Student: The target is a lipocalin-like domain-containing protein from Vibrionaceae: MKRLLLIAFSVALVACSATEETKVHPKIKVDRSLFSGTWRCATPENSEDNEISYDGKTTYANNGLLNGQALFIIEMPDGSGGFVYEVKINGTWELKHNEVHEYIDSVSVKSFNDASVPFEERFRKAIEETKVSVSTILAIDSKHLTWRSESGAVDSCIRVLE

The starting design is an 82-residue minibinder: ESSSSADDFIVSFLIDIFIDALENGGDDVEITSSVLVLLLALASRGDEDFLIRRLAKRGGRYEFRPDTIRFIIRIFRRFFRR

Predicted starting complex, target first:
Amino acid sequence: MKRLLLIAFSVALVACSATEETKVHPKIKVDRSLFSGTWRCATPENSEDNEISYDGKTTYANNGLLNGQALFIIEMPDGSGGFVYEVKINGTWELKHNEVHEYIDSVSVKSFNDASVPFEERFRKAIEETKVSVSTILAIDSKHLTWRSESGAVDSCIRVLE
Amino acid sequence: ESSSSADDFIVSFLIDIFIDALENGGDDVEITSSVLVLLLALASRGDEDFLIRRLAKRGGRYEFRPDTIRFIIRIFRRFFRR
């Protein structure tokens, strides 16, 4: 039993050695014109861990400006209520291969329930202090975008037709 | 399950509320407790090192030791989350 595990382990080591000359460059080059436009990104409906919900639209203009609007819902797990914020951002963006770099210039926040009001400025500051965000495009076509945030989270977005 | 960079600044926001309540005379025990439970729930499903780094960075005069935080997250995961 234990010797079978050692044999399987040794085979894996040989396989790794056989591929040592291959450089893995997972970065796909994304056409700037395919990415530009307006995308709607939202948390998946079927997530069981839905304490945090997000639904927003961001416009990535060809001139490098961005603007976005999103609703954030943060629910306390004890059922005591939660926070509901509308966020509007303006900034700039650039695309480097498959990495989207977003630079936040201004943030405004609006509270949508009484519980949110006392913490509104802290929420606004938390977004503003991010300053730069980098997301890696994993898949994109004319209608769909899948990308990964710096935290490792993967989101799916749908293009908004104008 | 996926989450966006939204989780990053939301964690920072929740930690900021929690630390300020501790530093500024936490008469609001209910909000402090609710926020702590939310932070532990987020950490139990994600990368616990992410939460530990953010809490250590913001901690102010409270020196949150990483091993203590890790222990609390693992207790929470065992009894309240799977």
């Amino acid at each position: 039993m234990k010797r079978l595990l050692l044999i399987a382990f040794s085979v894996a080591l040989v396989a790794c050695s056989a591929t040592e000359e291959t450089k893995v460059h997972p970065k796909i080059k994304v056409d700037r014109s395919l990415f530009s436009g307006t995308w709607r990104c939202a948390t998946p409906e079927n997530s069981e861990d839905n304490e945090i919900s997000y639904d927003g639209k961001t416009t990535y203009a060809n001139n490098g400006l961005l603007n976005g609007q999103a609703l954030f819902i943060i629910e306390m797990p004890d059922g005591s209520g939660g926070f509901v914020y509308e966020v509007k951002i303006n900034g700039t963006w650039e695309l480097k291969h498959n990495e989207v770099h977003e630079y936040i210039d201004s943030v405004s926040v609006k509270s949508f329930n009484d519980a949110s009001v006392p913490f509104e400025e802290r929420f606004r500051k938390a977004i503003e202090e991010t300053k730069v965000s980098v997301s890696t495009i994993l898949a994109i076509d004319s209608k769909h975008l899948t990308w990964r945030s710096e935290s490792g989270a993967v989101d799916s977005c749908i293009r908004v037709l104008e | 399950e996926s989450s966006s960079s939204a989780d990053d600044f939301i964690v920072s926001f929740l930690i900021d509320i929690f630390i300020d309540a501790l530093e500024n005379g936490g008469d609001d025990v209910e909000i402090t407790s609710s926020v702590l439970v939310l932070l532990l729930a987020l950490a139990s499903r994600g990368d616990e090192d992410f939460l530990i780094r953010r809490l250590a960075k913001r901690g102010g005069r409270y020196e949150f030791r990483p091993d203590t935080i890790r222990f609390i997250i693992r207790i929470f995961r065992r009894f309240f989350r799977r």

How does it sit?

Tutor: Every structure and outcome here comes from prediction, not from measured binding. The binder's first helix lays F9, I10 and F13 against a hydrophobic patch including target F72, I74 and F123. Its second helix rests L38 against target M76 and P77.

Student: What does I10K/I31Y do in the first round?

Tutor: It ranks far lower. Binder I10 originally touches target I52, F72, I74 and F123, while I31, on the second helix, meets target F119. The variant cannot be placed reliably. Burying lysine's charge may be costly, but neither substitution is tested alone.

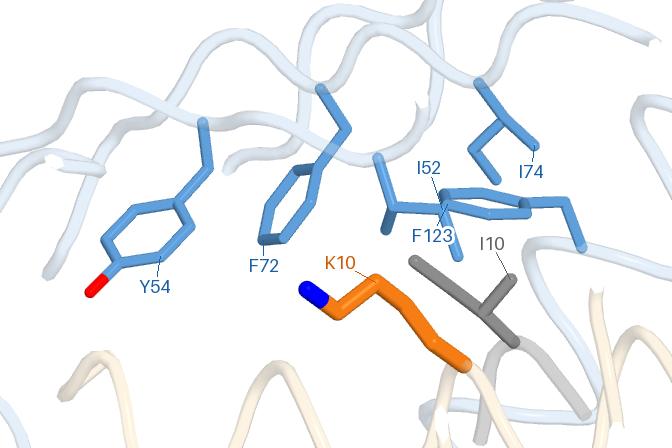
I10K near target I52, F72, I74 and F123, with the old side chain gray, the new orange and target residues blue. Throughout, dashed lines are the polar contacts of just the one model drawn; only those that persist from model to model count as bonds in the text.

Student: And L38W/R45Q?

Tutor: That is expected to be a much weaker binder. L38 fits against target E51, M76 and P77, and binder R45 forms a salt bridge with that glutamate. Extra bulk or lost charge could explain why no dependable pose remains.

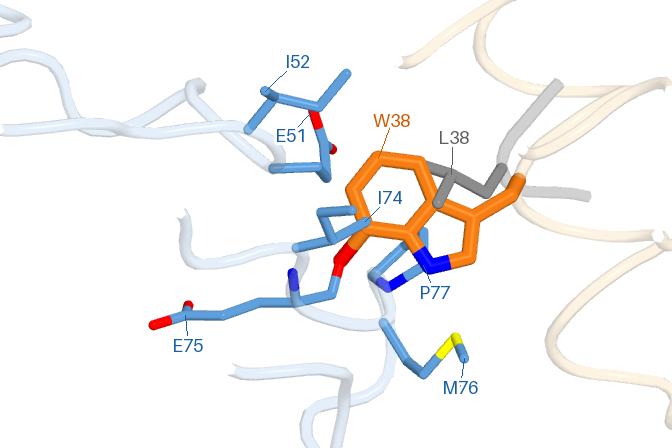
L38W beside target E51, M76 and P77.

Student: What about F13M?

Tutor: It ranks far lower. The ring nestles among target I74, F83, Y85, F119, R122 and F123. With methionine the docking is uncertain, suggesting that a flexible hydrophobic chain cannot replace a broad aromatic face.

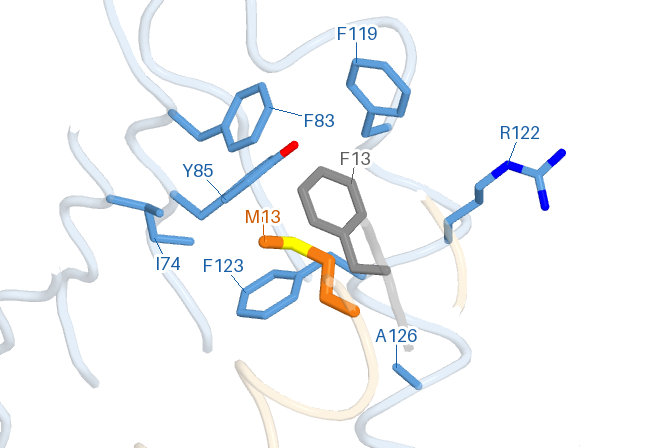
F13M among target F83, Y85, F119 and F123.

Student: How does D16V fare?

Tutor: It is expected to reduce affinity sharply. Valine removes the first helix's D16 salt bridge to target R122, and no clear pose emerges. Valine also suits helices poorly, so charge may not be the whole explanation.

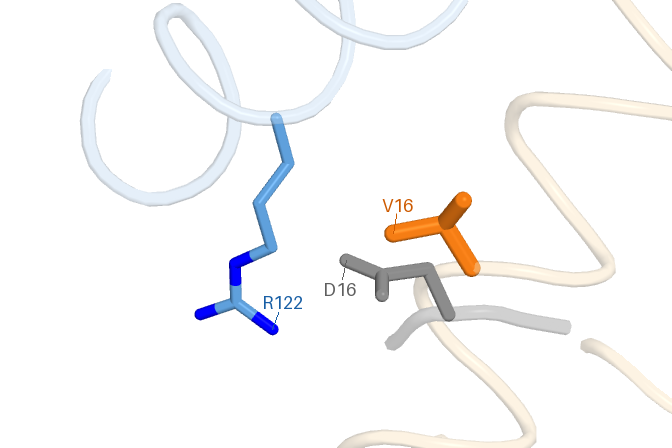
D16V beside target R122.

Student: And S3A/L42N?

Tutor: The pair ranks lower, with uncertain placement. Binder S3 only grazes target A153 and D155, whereas L42, on the second helix, leans on target I52. Polar asparagine plausibly suits that neighbor less.

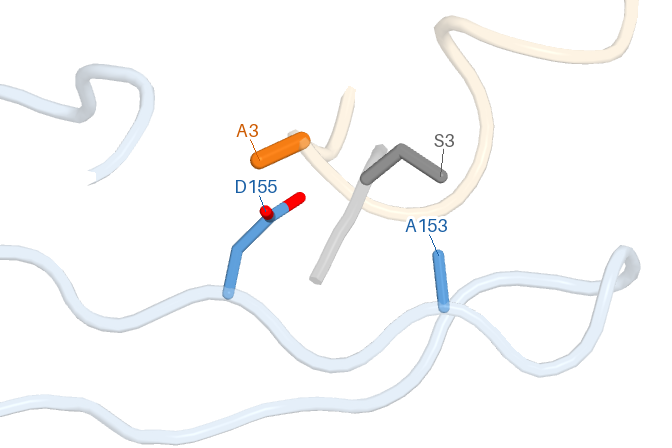
S3A near target A153 and D155, with the variant laid onto the earlier pose.

Student: What comes of E1N/F13I?

Tutor: A much weaker binder is expected, and its pose is unresolved. Binder E1 has no stable contact to lose. As with methionine, I suspect the missing ring at position 13, though this round doesn't isolate it.

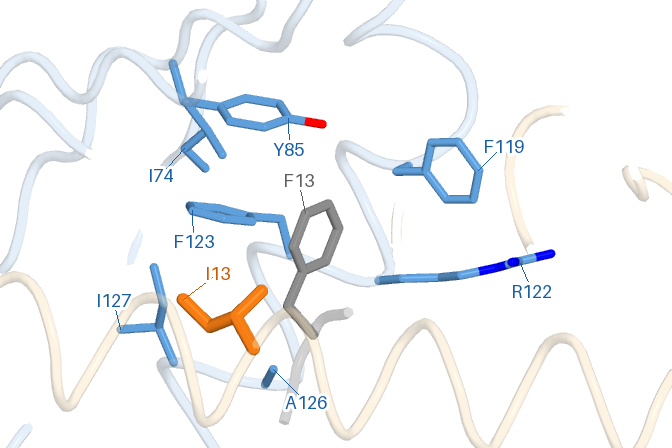
F13I among target I74, Y85, F119 and F123.

Student: What about I31W/S34N?

Tutor: It ranks higher and replaces the start as the working design. Where I31 meets only target F119, tryptophan also reaches target M76 and F83. S34 hydrogen-bonds to target D78 and S80; asparagine instead engages both the side chain and backbone of D78 and adds contact with target P77. Either substitution could help. The pose also shifts, breaking binder R45's bridge to target E51.

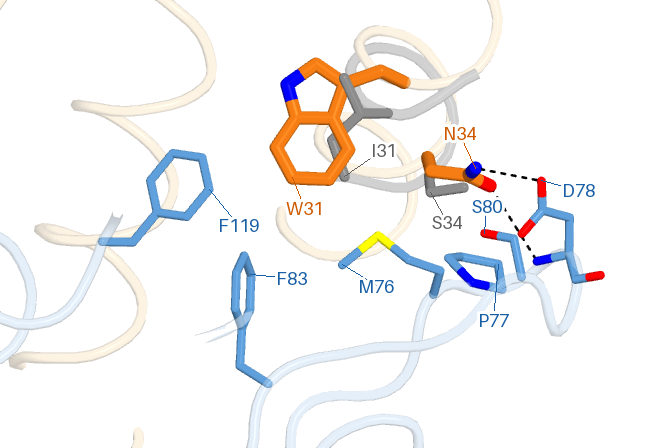
I31W/S34N near target M76, D78, F83 and F119, with the old binder laid onto the new pose.

Student: And D47L/F50M on that design?

Tutor: This ranks lower. Binder D47, in a loop, shares a backbone hydrogen bond with target S151, and F50, on the third helix, touches target E150 and S151. Neither replacement holds a lasting contact. Leucine has the same backbone groups, so the loop presumably sits differently.

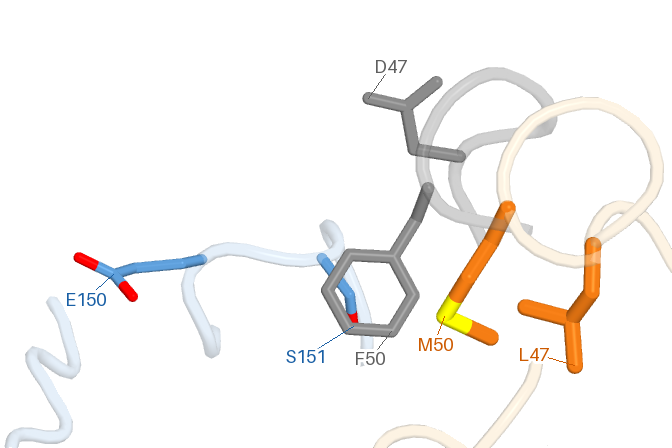
D47L/F50M beside target E150 and S151.

Student: How about F9D/L38Q?

Tutor: It is expected to reduce affinity greatly. F9 lies against target F72, F123, A126 and I127, and L38 against a patch including target I74 and M76. Making both polar probably undermines both helices' packing, and no trustworthy pose results.

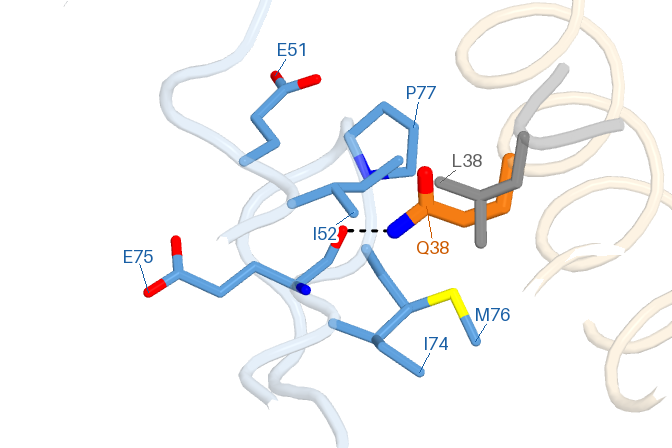
L38Q near target E51, I74, M76 and P77.

Student: What does D47H/F79S do?

Tutor: It ranks lower. Histidine merely brushes target S151, losing the backbone hydrogen bond. Binder position 79, on the fourth helix, has no consistent target contact before or after, so contacts cannot explain any part it plays.

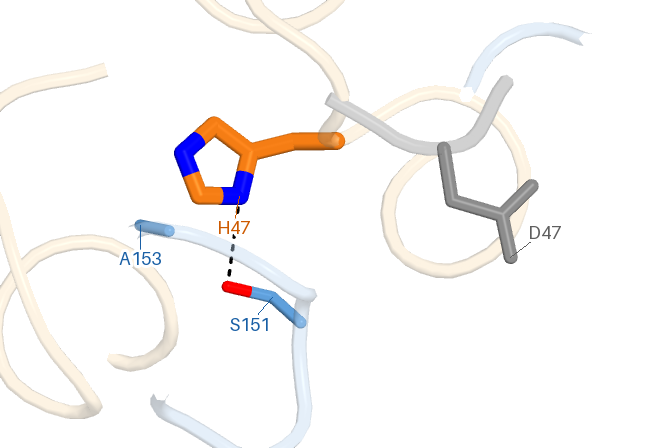
D47H near target S151 and A153, with the old binder laid onto the new pose.

Student: And L38S alone?

Tutor: That ranks far lower. Leucine presses against target E51, I74, M76 and P77, while serine scarcely reaches target E75, M76 and P77. Binder R81 also loses its bridge to target E51. This isolates position 38, which apparently needs leucine's nonpolar bulk.

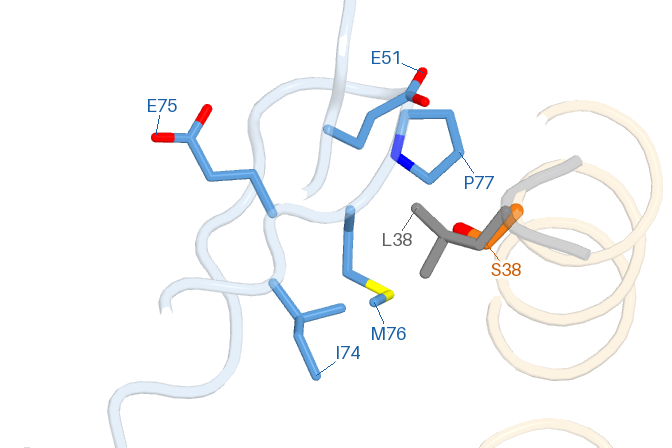
L38S beside target E51, I74, M76 and P77.

Student: What happens with L42W?

Tutor: It is expected to enhance affinity and joins the working design. Tryptophan keeps leucine's contact with target I52 and extends to target T43 and Y54, probably covering surface that the smaller side chain leaves open.

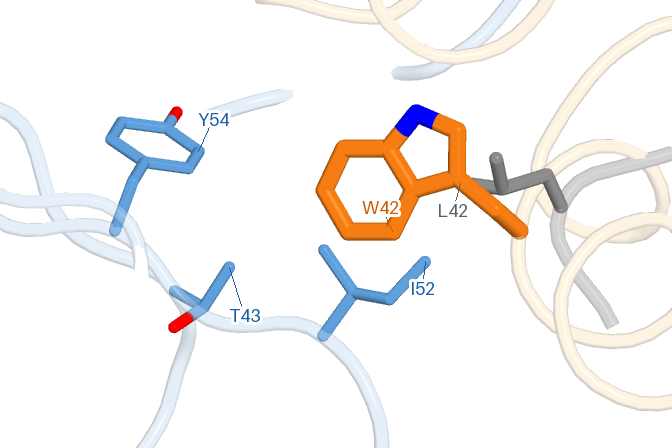
L42W against target T43, I52 and Y54.

Student: And S3A by itself?

Tutor: It ranks about the same, so serine stays. S3 skims target W147, and alanine settles against target C41 and Y54 without evident benefit. That points toward L42N in the earlier pair, although the surrounding design has changed.

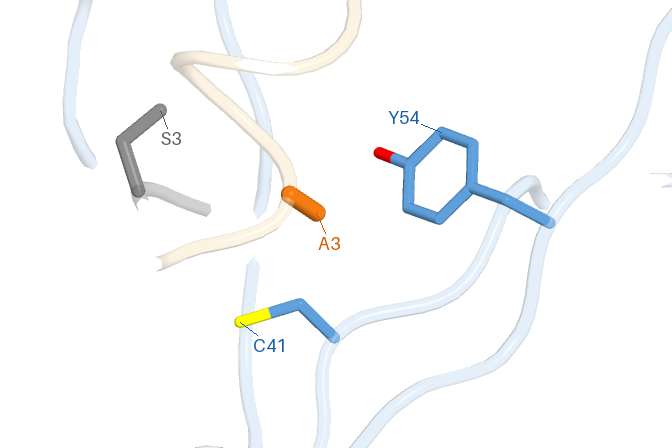
S3A near target C41 and Y54, with the old binder laid onto the new pose.

Student: What about E1S/S2L?

Tutor: This is expected to be a stronger binder, and both substitutions are carried forward. Position 1 trades contact with target I89 for contact with target W147 and hydrogen bonds from its own backbone to target Y60 and E102. Position 2 gives up a hydrogen bond to target E102 as leucine tucks against target G68, Q69, A70, V87 and I89. Together they may anchor the binder's tip. The pose shifts, and binder D16 loses its bridge to target R122, so that bridge seems dispensable here.

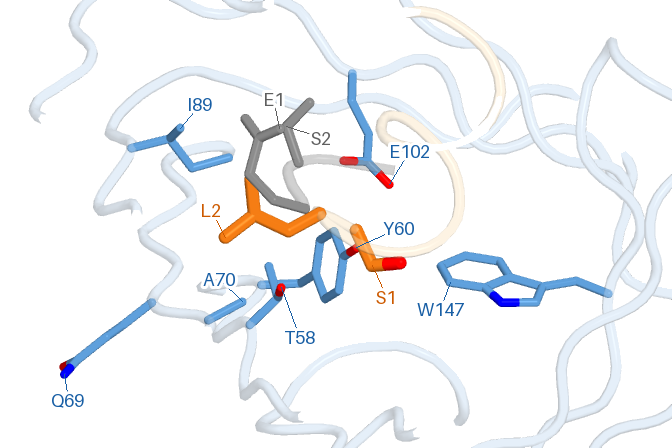
E1S/S2L among target Y60, A70, I89, E102 and W147.

Student: How does F9I/R45Y compare?

Tutor: It ranks far lower. Isoleucine keeps target F123 and I127 but loses F72 and A126. R45, now touching target A153 and bridging to target D155, becomes a tyrosine that only grazes target D49. Lost packing, lost charge or both could be responsible.

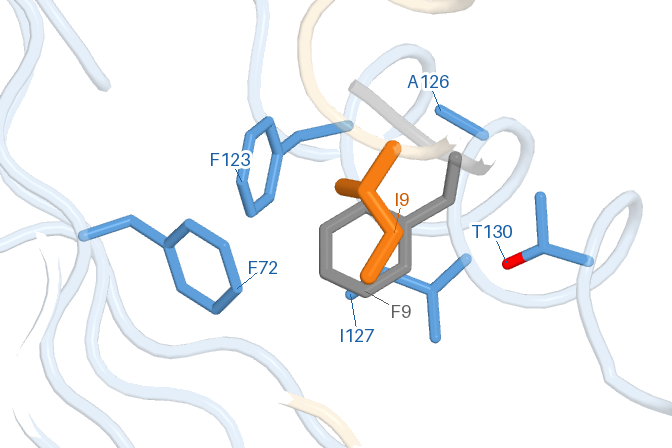
F9I among target F72, F123, A126 and I127.

Student: And A6S/D47K?

Tutor: The pair is expected to reduce affinity. Binder position 6 touches target F72 either way, but lysine loses the backbone hydrogen bond to target S151 as the pose shifts. Every D47 replacement loses that bond, though each comes with another substitution.

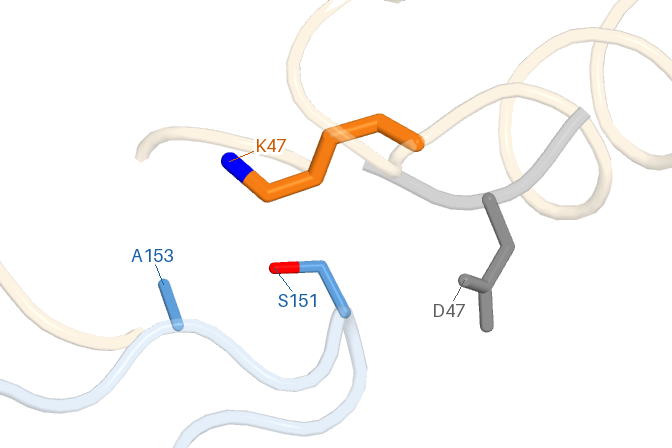
D47K near target S151 and A153, with the old binder laid onto the new pose.

Student: Which design is best overall?

Tutor: The one carrying E1S/S2L/I31W/S34N/L42W, which ranks far higher than the start and has a confidently predicted interface: SLSSSADDFIVSFLIDIFIDALENGGDDVEWTSNVLVLLLAWASRGDEDFLIRRLAKRGGRYEFRPDTIRFIIRIFRRFFRR

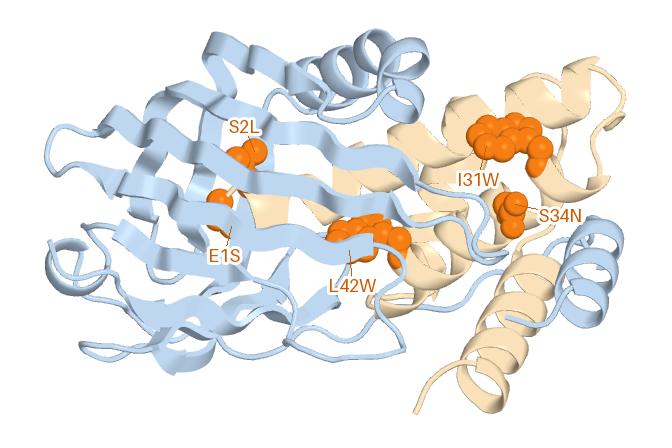
The final complex, with the target pale blue, the binder pale orange and side chains that differ from the start as orange spheres.

Student: So what does this target want from a binder?

Tutor: The predictions favor a hydrophobic center, with phenylalanine at binder position 13, and probably 9, against the patch around target F123, and leucine at 38 against target M76 and P77. Around that, they favor tryptophan at binder position 42 and two pairs: W31 with a hydrogen-bonding N34, and a small S1 with a nonpolar L2.

They also favor aspartate over valine at binder position 16 and, less certainly, keeping R45 near target acids and the D47 loop against target S151. They disfavor removing the central rings or putting polar side chains into the hydrophobic center. Added bulk seems useful where it reaches neighboring surface, as at 42, and doubtful in an already snug site such as 38.